Biochemist: How does an antibody grip a surface where greasy methionines and isoleucines lie among acidic side chains and exposed loop backbone? That is the problem at this site on a bacterial CpXC domain-containing protein.

The target, possibly one domain of the full protein: MPKILCECDEVIRLHDIPSPNVLMMISDEEYDEFSGLIDAEELYMRMKMIVKCPSCKRLYFFSKGIESPAEIYTFERLRE

The starting antibody Fv: VH: QITLKESGPTLVKPTQTLTLTCTFSGFSLDHWQIYLSWIRQPPGKALEWLASIYIEDDKDYNPSLKSRLTVTKDTSKNQVVLTMTNMDPVDTATYYCARGFRSRISYWGQGTLVTVSS VL: DIQMTQSPSSLSTSVGDRVTITCRASQDTKSGVAWYQQKPGKAPKLLIYDNSKLASGVASRFSGSGSGTDFTFTISSLQPEDVATYFCQQDDGDPITFGQGTKLEIK

Structure prediction before any mutation:
């Protein structure tokens, strides 16, 4: 089962289904290509994976798929 | 349309190596949540998971059988190959390949009965 | 390893009756339990996944419930075509394991 070692040394486990550390994202433009009833698996297959570190709140965005390097985002602050 | 079909010998002698091929269509192992599993069922007994193969040649094996199992894939032919060494009569079973997505194993081949006897 | 203990091992009942089959996991599962139907000489067919979700194309008389270690599969009104063996399955990152099955027959 895949794991991610966060830069904060947290080992993020991804094997749970559903996983509390995985977010699935689709852009508004990609969503707009759907109409009517859709299959849940088809939707899942189009979404991109984001892994959130439960310790430091970094996001690992696999924008080009899991076999490509992830974009890493750090939590900055809440916007007022 | 997703389909899977197992092929290989139906009779194997003890100590020989079993090689089974799963030929599939309608999907690819190109998403991290898709996998192909080998699962066997001895006559009249429970299903037993053997191995799964994922994207990037990532693999999981049943720990009790790991030393005897090898799974490989050939993406150009849409095939996955199971090799199981040192076959014994207790390994007599119907062998299935199946496609899983997350916690769901929805697509199964018809299965192939492999008998291990002298 | 998580062992799945199914009960009953066999069941004989009448068309139209409610059927209940249970699985108990040897330890809490974080992943959902699946239920399969298998007829003689055929591959298993997935009916229920994630404890209670109905698989595509499966009749609504089939249902599942439960969490933790105790899981239940129900046929609300038994039909003749439901004669089969039913299995539960868990997938909690350890070896996938299956129950021994419940053989369902009609009196």

Structural biologist: Every structure and outcome here comes from prediction, with nothing measured in an assay. Numbering runs sequentially along each chain, without an antibody scheme. H: and L: mark the binder's heavy and light chains, and unprefixed residues belong to the target.

Biochemist: The opening round is H:I55V, in CDR-H2. What happens?

Structural biologist: Predicted binding is about the same. H:Ile55 rests against Glu67 in a target loop, and valine, although a carbon smaller, touches both Ile66 and Glu67. Either branched side chain seems adequate. The starting design remains the current lead.

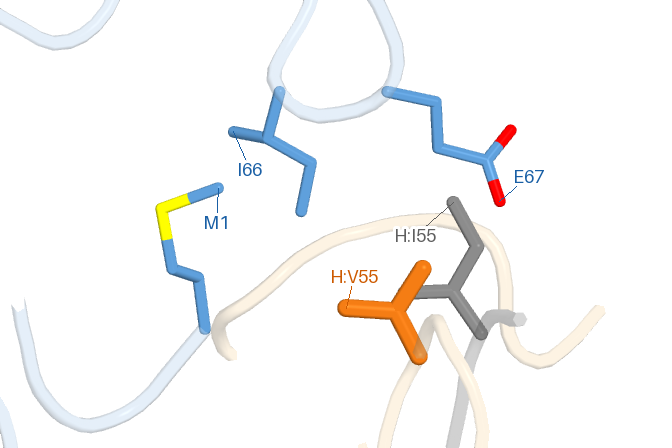
H:I55V beside Met1, Ile66 and Glu67, with the old side chain gray, the new one orange and target residues blue. The close-ups each come from a single predicted structure, whose polar contacts are dashed; the text goes by what most predictions agree on, which may be fewer bonds.

Biochemist: What about H:E56H, next door?

Structural biologist: It is expected to make little difference. H:Glu56 lies against Glu67, putting like charges together, whereas histidine keeps the contact and forms a hydrogen bond. That looks favorable, so the contacts don't explain the lack of gain. The mutation is not kept.

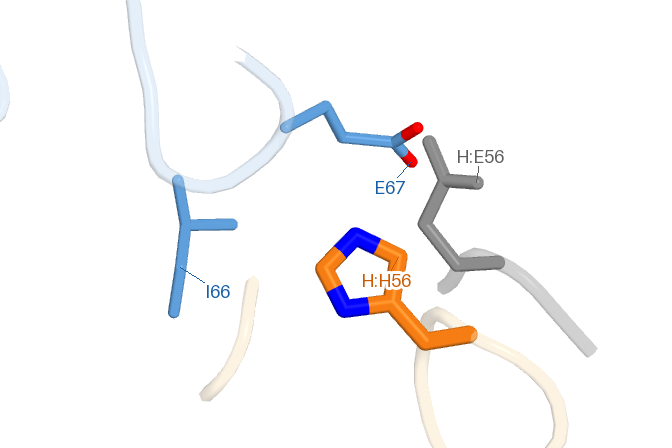
H:E56H with the target's Ile66 and Glu67.

Biochemist: And L:S31N, in CDR-L1?

Structural biologist: Again, predicted binding hardly moves. L:Ser31 only grazes Asp16 and Ile17, while the longer asparagine leans on Ile17 and hydrogen-bonds to its backbone. Such a bond may do little more than replace one to water. Serine stays.

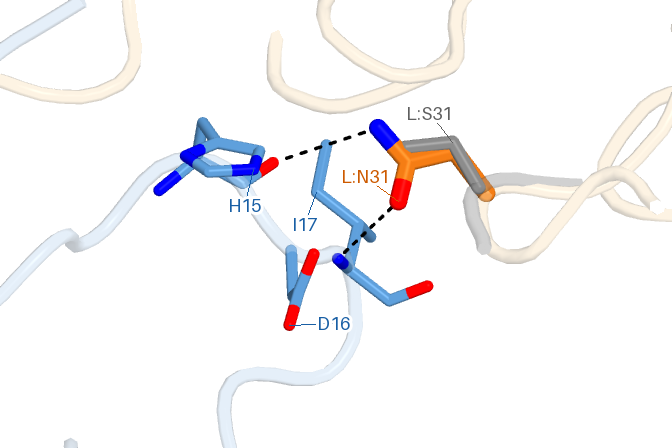
L:S31N near the target's His15, Asp16 and Ile17.

Biochemist: How does H:R99N fare in CDR-H3?

Structural biologist: Predicted binding is weaker. H:Arg99 forms a salt bridge with Glu41 on a target helix. Asparagine has neither the charge nor the reach for that, a likely cause, though the variant cannot be placed reliably on the target. The current lead keeps arginine.

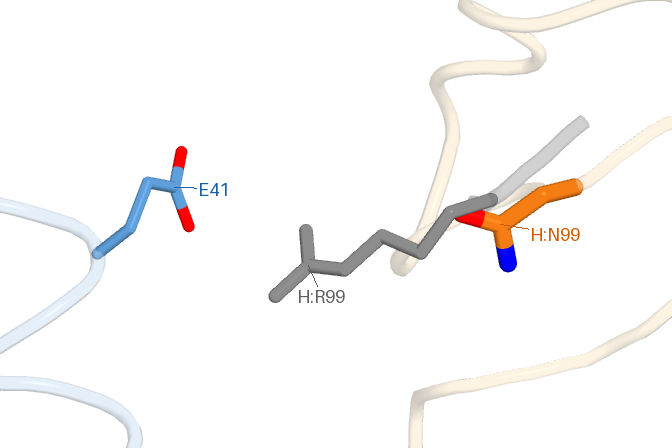
H:R99N with the target's Glu41.

Biochemist: Suppose H:E56Y comes together with H:F101K, in CDR-H3.

Structural biologist: That pair is expected to hurt badly, and it is dropped. H:Phe101 lies across Glu41, Tyr44 and Met45, and H:Glu56 against Glu67, but no dependable arrangement emerges for their replacements. Putting charged lysine where a ring covers nonpolar surface is plausibly costly, although this round cannot separate the mutations.

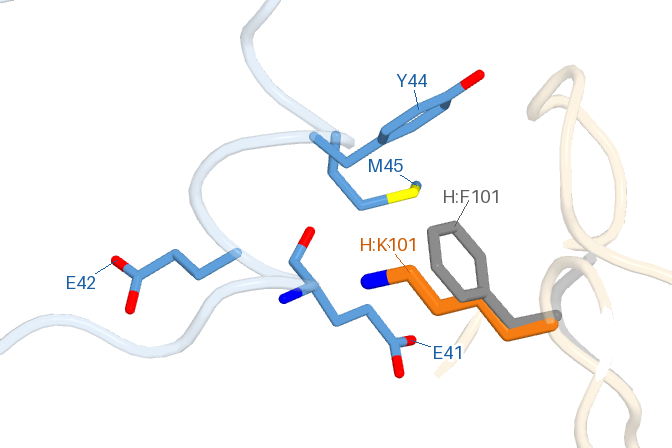
H:F101K near Glu41, Glu42, Tyr44 and Met45, with the variant laid onto the earlier design's pose.

Biochemist: What does H:I55V do alongside H:E56L?

Structural biologist: Predicted binding is stronger, and this becomes the current lead. H:Val55 touches Ile66 and Glu67, and H:Leu56 meets Glu67 without the old charge repulsion. In CDR-H1, H:Trp32 also gains contact with Tyr44. Valine alone is neutral, which points to leucine or the combination. Since histidine also removes the acid without benefit, leucine's nonpolar shape may matter too.

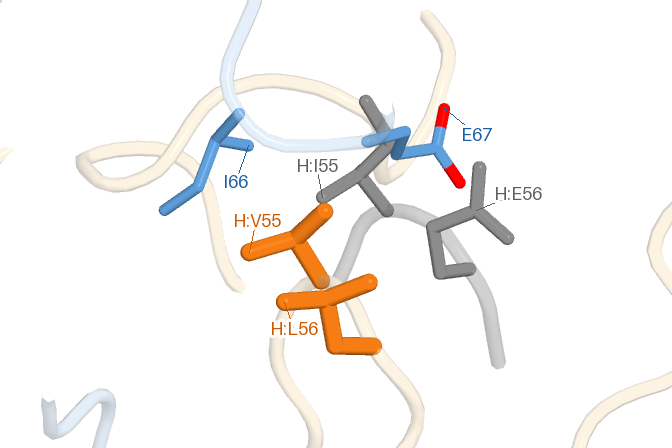
H:I55V and H:E56L beside the target's Ile66 and Glu67.

Biochemist: From there, what follows from H:W32V?

Structural biologist: There is no appreciable change in predicted binding. Tryptophan spreads over a hydrophobic patch of Leu14, Val22, Met24, Tyr44, Met49 and Ile66. Valine keeps Leu14, Met49 and Ile66, adds Pro2, and hydrogen-bonds through its backbone to His15. That histidine also picks up a hydrogen bond from H:Gln33 and contacts with H:Tyr35 and H:Tyr54, perhaps offsetting the lost ring. The current lead is unchanged.

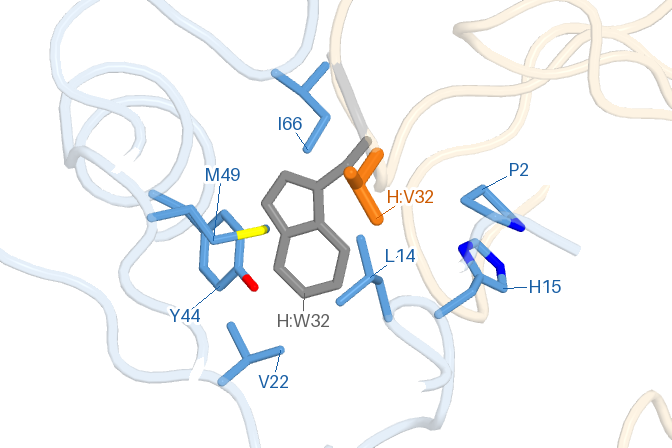
H:W32V among Pro2, Leu14, His15, Val22, Tyr44, Met49 and Ile66.

Biochemist: Back in CDR-H2, how about H:L56I with H:D58E?

Structural biologist: Together they are expected to hurt, so neither is kept. H:Ile56 touches Pro2 and Ile66 in place of leucine's Glu67. H:Glu58 preserves aspartate's contact with Met1 and the hydrogen bond to its backbone, and also reaches Pro2. However, H:Tyr54 loses Met1, and H:Val55 loses Ile66 and Glu67. The loop seems to sit less well, and either mutation could be responsible.

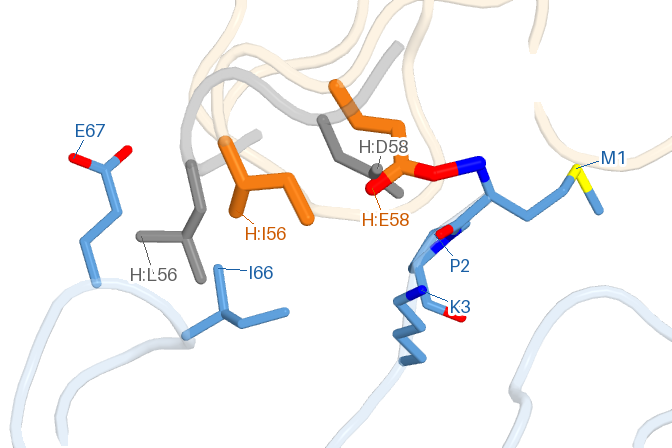
H:L56I and H:D58E with Met1, Pro2, Lys3, Ile66 and Glu67.

Biochemist: What is the outcome for H:W32F?

Structural biologist: It is expected to help, and it enters the current lead. Phenylalanine gives up Leu14 but retains Val22, Met24, Tyr44, Met49 and Ile66. The contacts alone don't explain the gain. Its compact, wholly nonpolar ring may fit more comfortably than tryptophan while covering strand residues, Val22 and Met24, that valine misses.

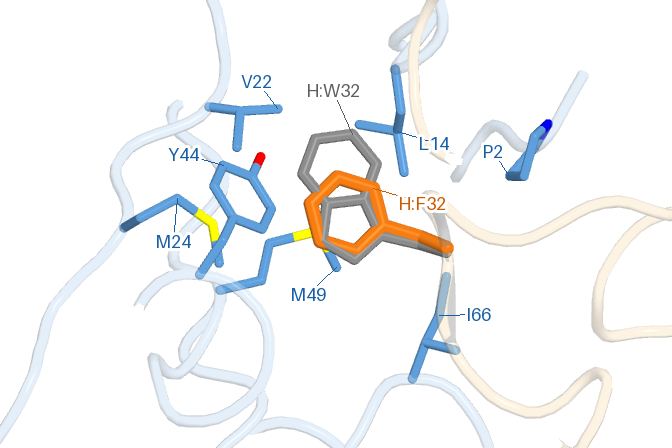
H:W32F amid Pro2, Leu14, Val22, Met24, Tyr44, Met49 and Ile66.

Biochemist: In the same loop, what about H:H31W plus H:F32D?

Structural biologist: Predicted binding is far weaker, and the pair is discarded. In the current lead, H:His31 rests on Tyr44 and Met45 while H:Phe32 covers the hydrophobic patch. The variant's placement is too uncertain to describe new contacts. Burying aspartate among nonpolar groups would be expensive, but tryptophan's bulk could contribute as well.

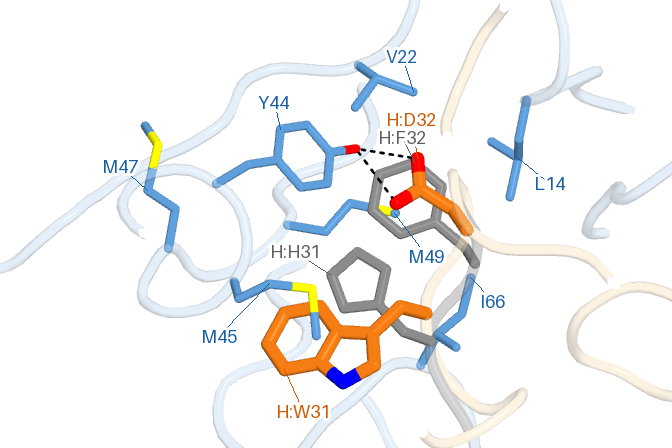
H:H31W and H:F32D with target residues including Val22, Tyr44, Met45 and Met49.

Biochemist: And H:Q33R, one position along?

Structural biologist: This gives stronger predicted binding. Glutamine touches Tyr44 and hydrogen-bonds to it. Arginine does both, lies against Ile17, and adds hydrogen bonds to the backbone of Leu14 and Asp16. Its length and its guanidinium group, a good donor to carbonyl oxygens, probably let it bridge the target's helix and loop. H:Arg33 is carried forward.

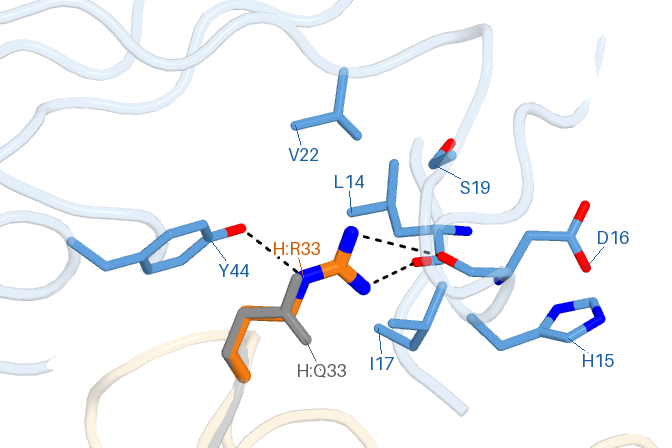
H:Q33R with target residues including Leu14, Asp16, Ile17 and Tyr44.

Biochemist: What happens when H:R33Y is paired with H:F101V?

Structural biologist: They are expected to hurt greatly. H:Tyr33 touches Leu14, Ile17, Val22 and Tyr44 and still bonds to Leu14's backbone, but lacks the hydrogen bonds to Asp16 and Tyr44. H:Val101 reaches only Tyr44, losing Glu41 and Met45. Meanwhile H:Phe32 shifts from Val22 and Met24 to Pro2 and Leu14. H:Asp30 no longer sits near the like-charged Glu67, apparently too little compensation. Blame can't be divided, and the current lead stands.

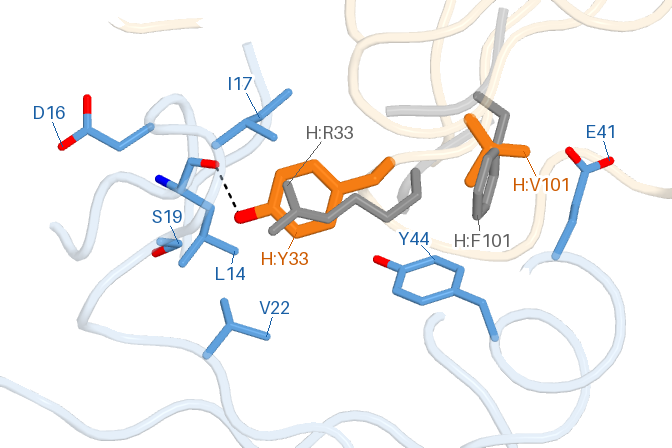
H:R33Y and H:F101V with target residues including Leu14, Asp16, Glu41 and Tyr44.

Biochemist: How does H:H31E do by itself?

Structural biologist: Binding is predicted to be much weaker. Histidine sits against Tyr44 and Met45, whereas glutamate scarcely reaches Met45. The effects spread: H:Arg33 loses its hydrogen bond to Tyr44, H:Phe32 trades Met24 for Leu14, and H:Tyr54 leaves Pro2. A carboxylate is probably a poor substitute for a ring on this largely nonpolar helix face. Histidine stays.

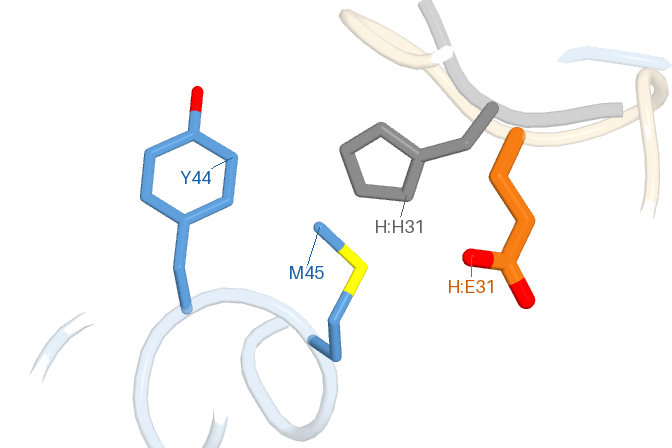
H:H31E beside the target's Tyr44 and Met45.

Biochemist: What about H:S103L, in CDR-H3?

Structural biologist: Predicted binding is essentially level. Serine touches Ile17, and leucine extends that contact to His15. The position seems to have room for a larger side chain without rewarding it, so the current lead retains serine.

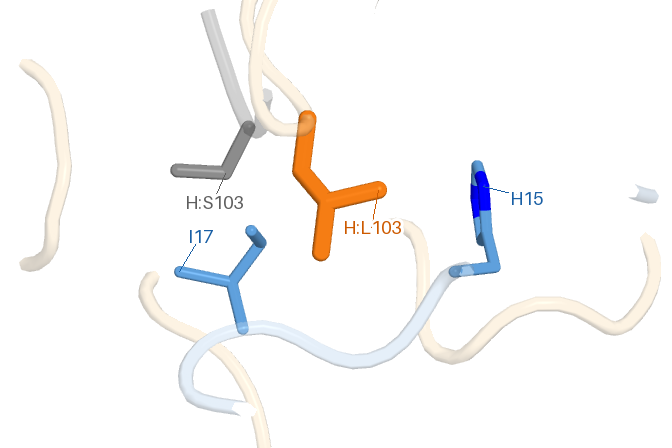
H:S103L near the target's His15 and Ile17.

Biochemist: This round combines H:F32Y and H:D58G. What results?

Structural biologist: Much weaker predicted binding, so both are left behind. H:Phe32 at this stage contacts Val22, Met24, Met49 and Ile66. Tyrosine keeps only Met49 and hydrogen-bonds to Tyr44. Glycine gives up H:Asp58's hold on Met1, while H:Asp60 loses its hydrogen bond to Met1's backbone and H:Tyr54 loses Pro2. The hydroxyl may pull the ring off its patch, and glycine may loosen CDR-H2, but neither effect is isolated.

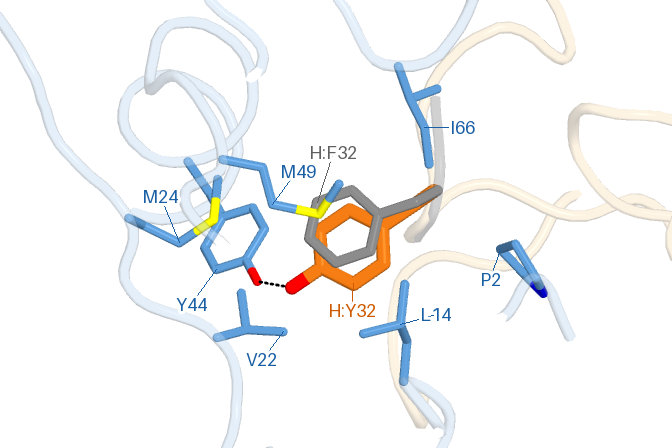
H:F32Y with target residues including Val22, Met24, Tyr44, Met49 and Ile66.

Biochemist: And H:F32W together with H:R33A?

Structural biologist: The combination is expected to hurt. Tryptophan covers phenylalanine's partners plus Tyr44. Alanine still touches Tyr44 but loses Ile17 and all of arginine's hydrogen bonds. Each mutation removes a residue favored in an earlier round, so both may contribute. The current lead holds.

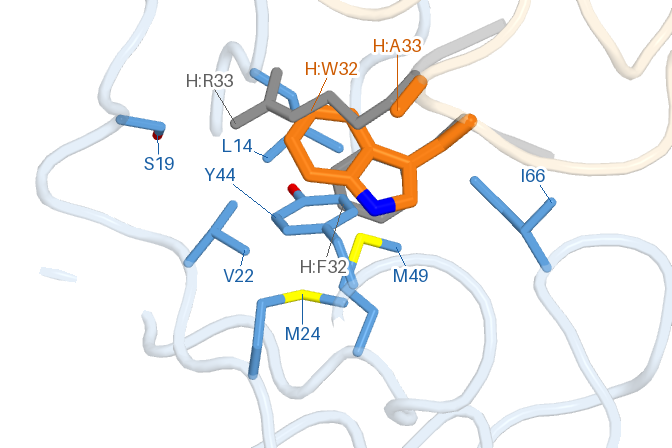
H:F32W and H:R33A with target residues including Leu14, Val22, Tyr44 and Met49.

Biochemist: What does H:F101G do?

Structural biologist: It makes predicted binding far weaker and is not adopted. Glycine removes the ring that covers Glu41, Tyr44 and Met45, and no trustworthy binding geometry remains. This single mutation shows that H:Phe101 matters, probably through that packing, though added loop flexibility could also count. The lysine and valine variants fit that reading.

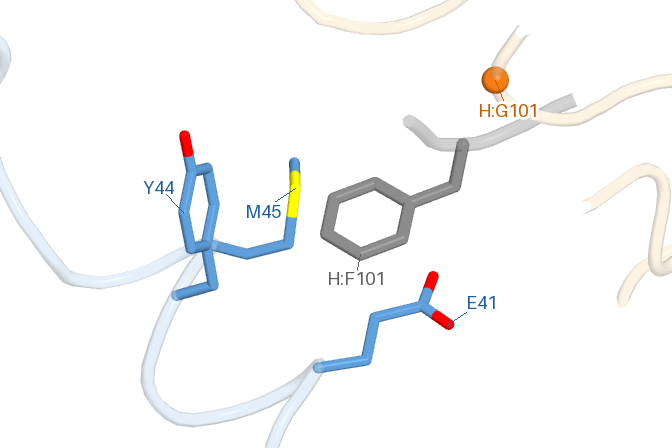
H:F101G near Glu41, Tyr44 and Met45, with the variant laid onto the earlier design's pose.

Biochemist: How do H:D58E and L:S31N behave together?

Structural biologist: Predicted binding stays about where it is. H:Glu58 exchanges the hydrogen bond to Met1's backbone for a salt bridge with Lys3, and touches Met1 and Pro2. Where serine only brushes Ile17, L:Asn31 contacts Asp16 and Ile17 and hydrogen-bonds to His15 and to the backbone of His15 and Ile17. The backbone of L:Asp91 also bonds to His15, and H:Phe32 gains Leu14. The cost of stripping water from polar groups may cancel these additions. Neither mutation is kept.

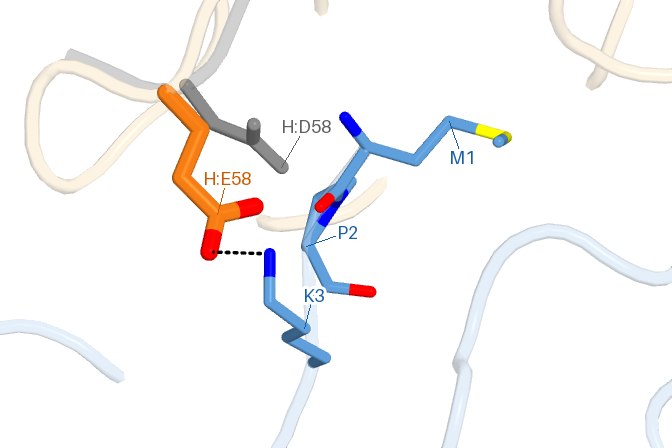
H:D58E beside the target's Met1, Pro2 and Lys3.

Biochemist: Which design comes out best overall?

Structural biologist: The one carrying H:W32F, H:Q33R, H:I55V and H:E56L. Its predicted binding is far stronger than the starting design's, and its interface is modelled with confidence.

Its sequence: VH: QITLKESGPTLVKPTQTLTLTCTFSGFSLDHFRIYLSWIRQPPGKALEWLASIYVLDDKDYNPSLKSRLTVTKDTSKNQVVLTMTNMDPVDTATYYCARGFRSRISYWGQGTLVTVSS VL: DIQMTQSPSSLSTSVGDRVTITCRASQDTKSGVAWYQQKPGKAPKLLIYDNSKLASGVASRFSGSGSGTDFTFTISSLQPEDVATYFCQQDDGDPITFGQGTKLEIK

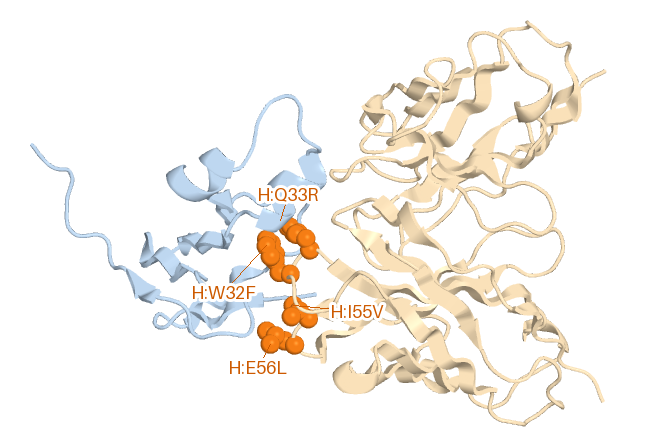
The whole final complex, with the target pale blue, the binder pale orange and side chains that differ from the start as orange spheres.

Biochemist: So what does this target want from a binder?

Structural biologist: The predictions favor a heavy-chain interface built on rings and arginines. H:Phe101 and H:His31 cover the helix at Tyr44 and Met45, and H:Phe32 suits the patch of Val22, Met24, Met49 and Ile66. H:Arg33 links Tyr44 to the backbone of Leu14 and Asp16, while H:Arg99 pairs with Glu41. Beside Ile66 and Glu67, the preferred combination is the nonpolar H:Val55 and H:Leu56.

They disfavor removing the ring of H:Phe101, putting glutamate in place of H:His31, or giving up H:Arg99's salt bridge. Polar replacements for H:Phe32 also look risky, though that evidence comes only from paired mutations. Extra contacts from L:Asn31 or H:Leu103 bring no clear predicted gain, so the priority is to keep the nonpolar surfaces covered and the arginines within reach of their partners.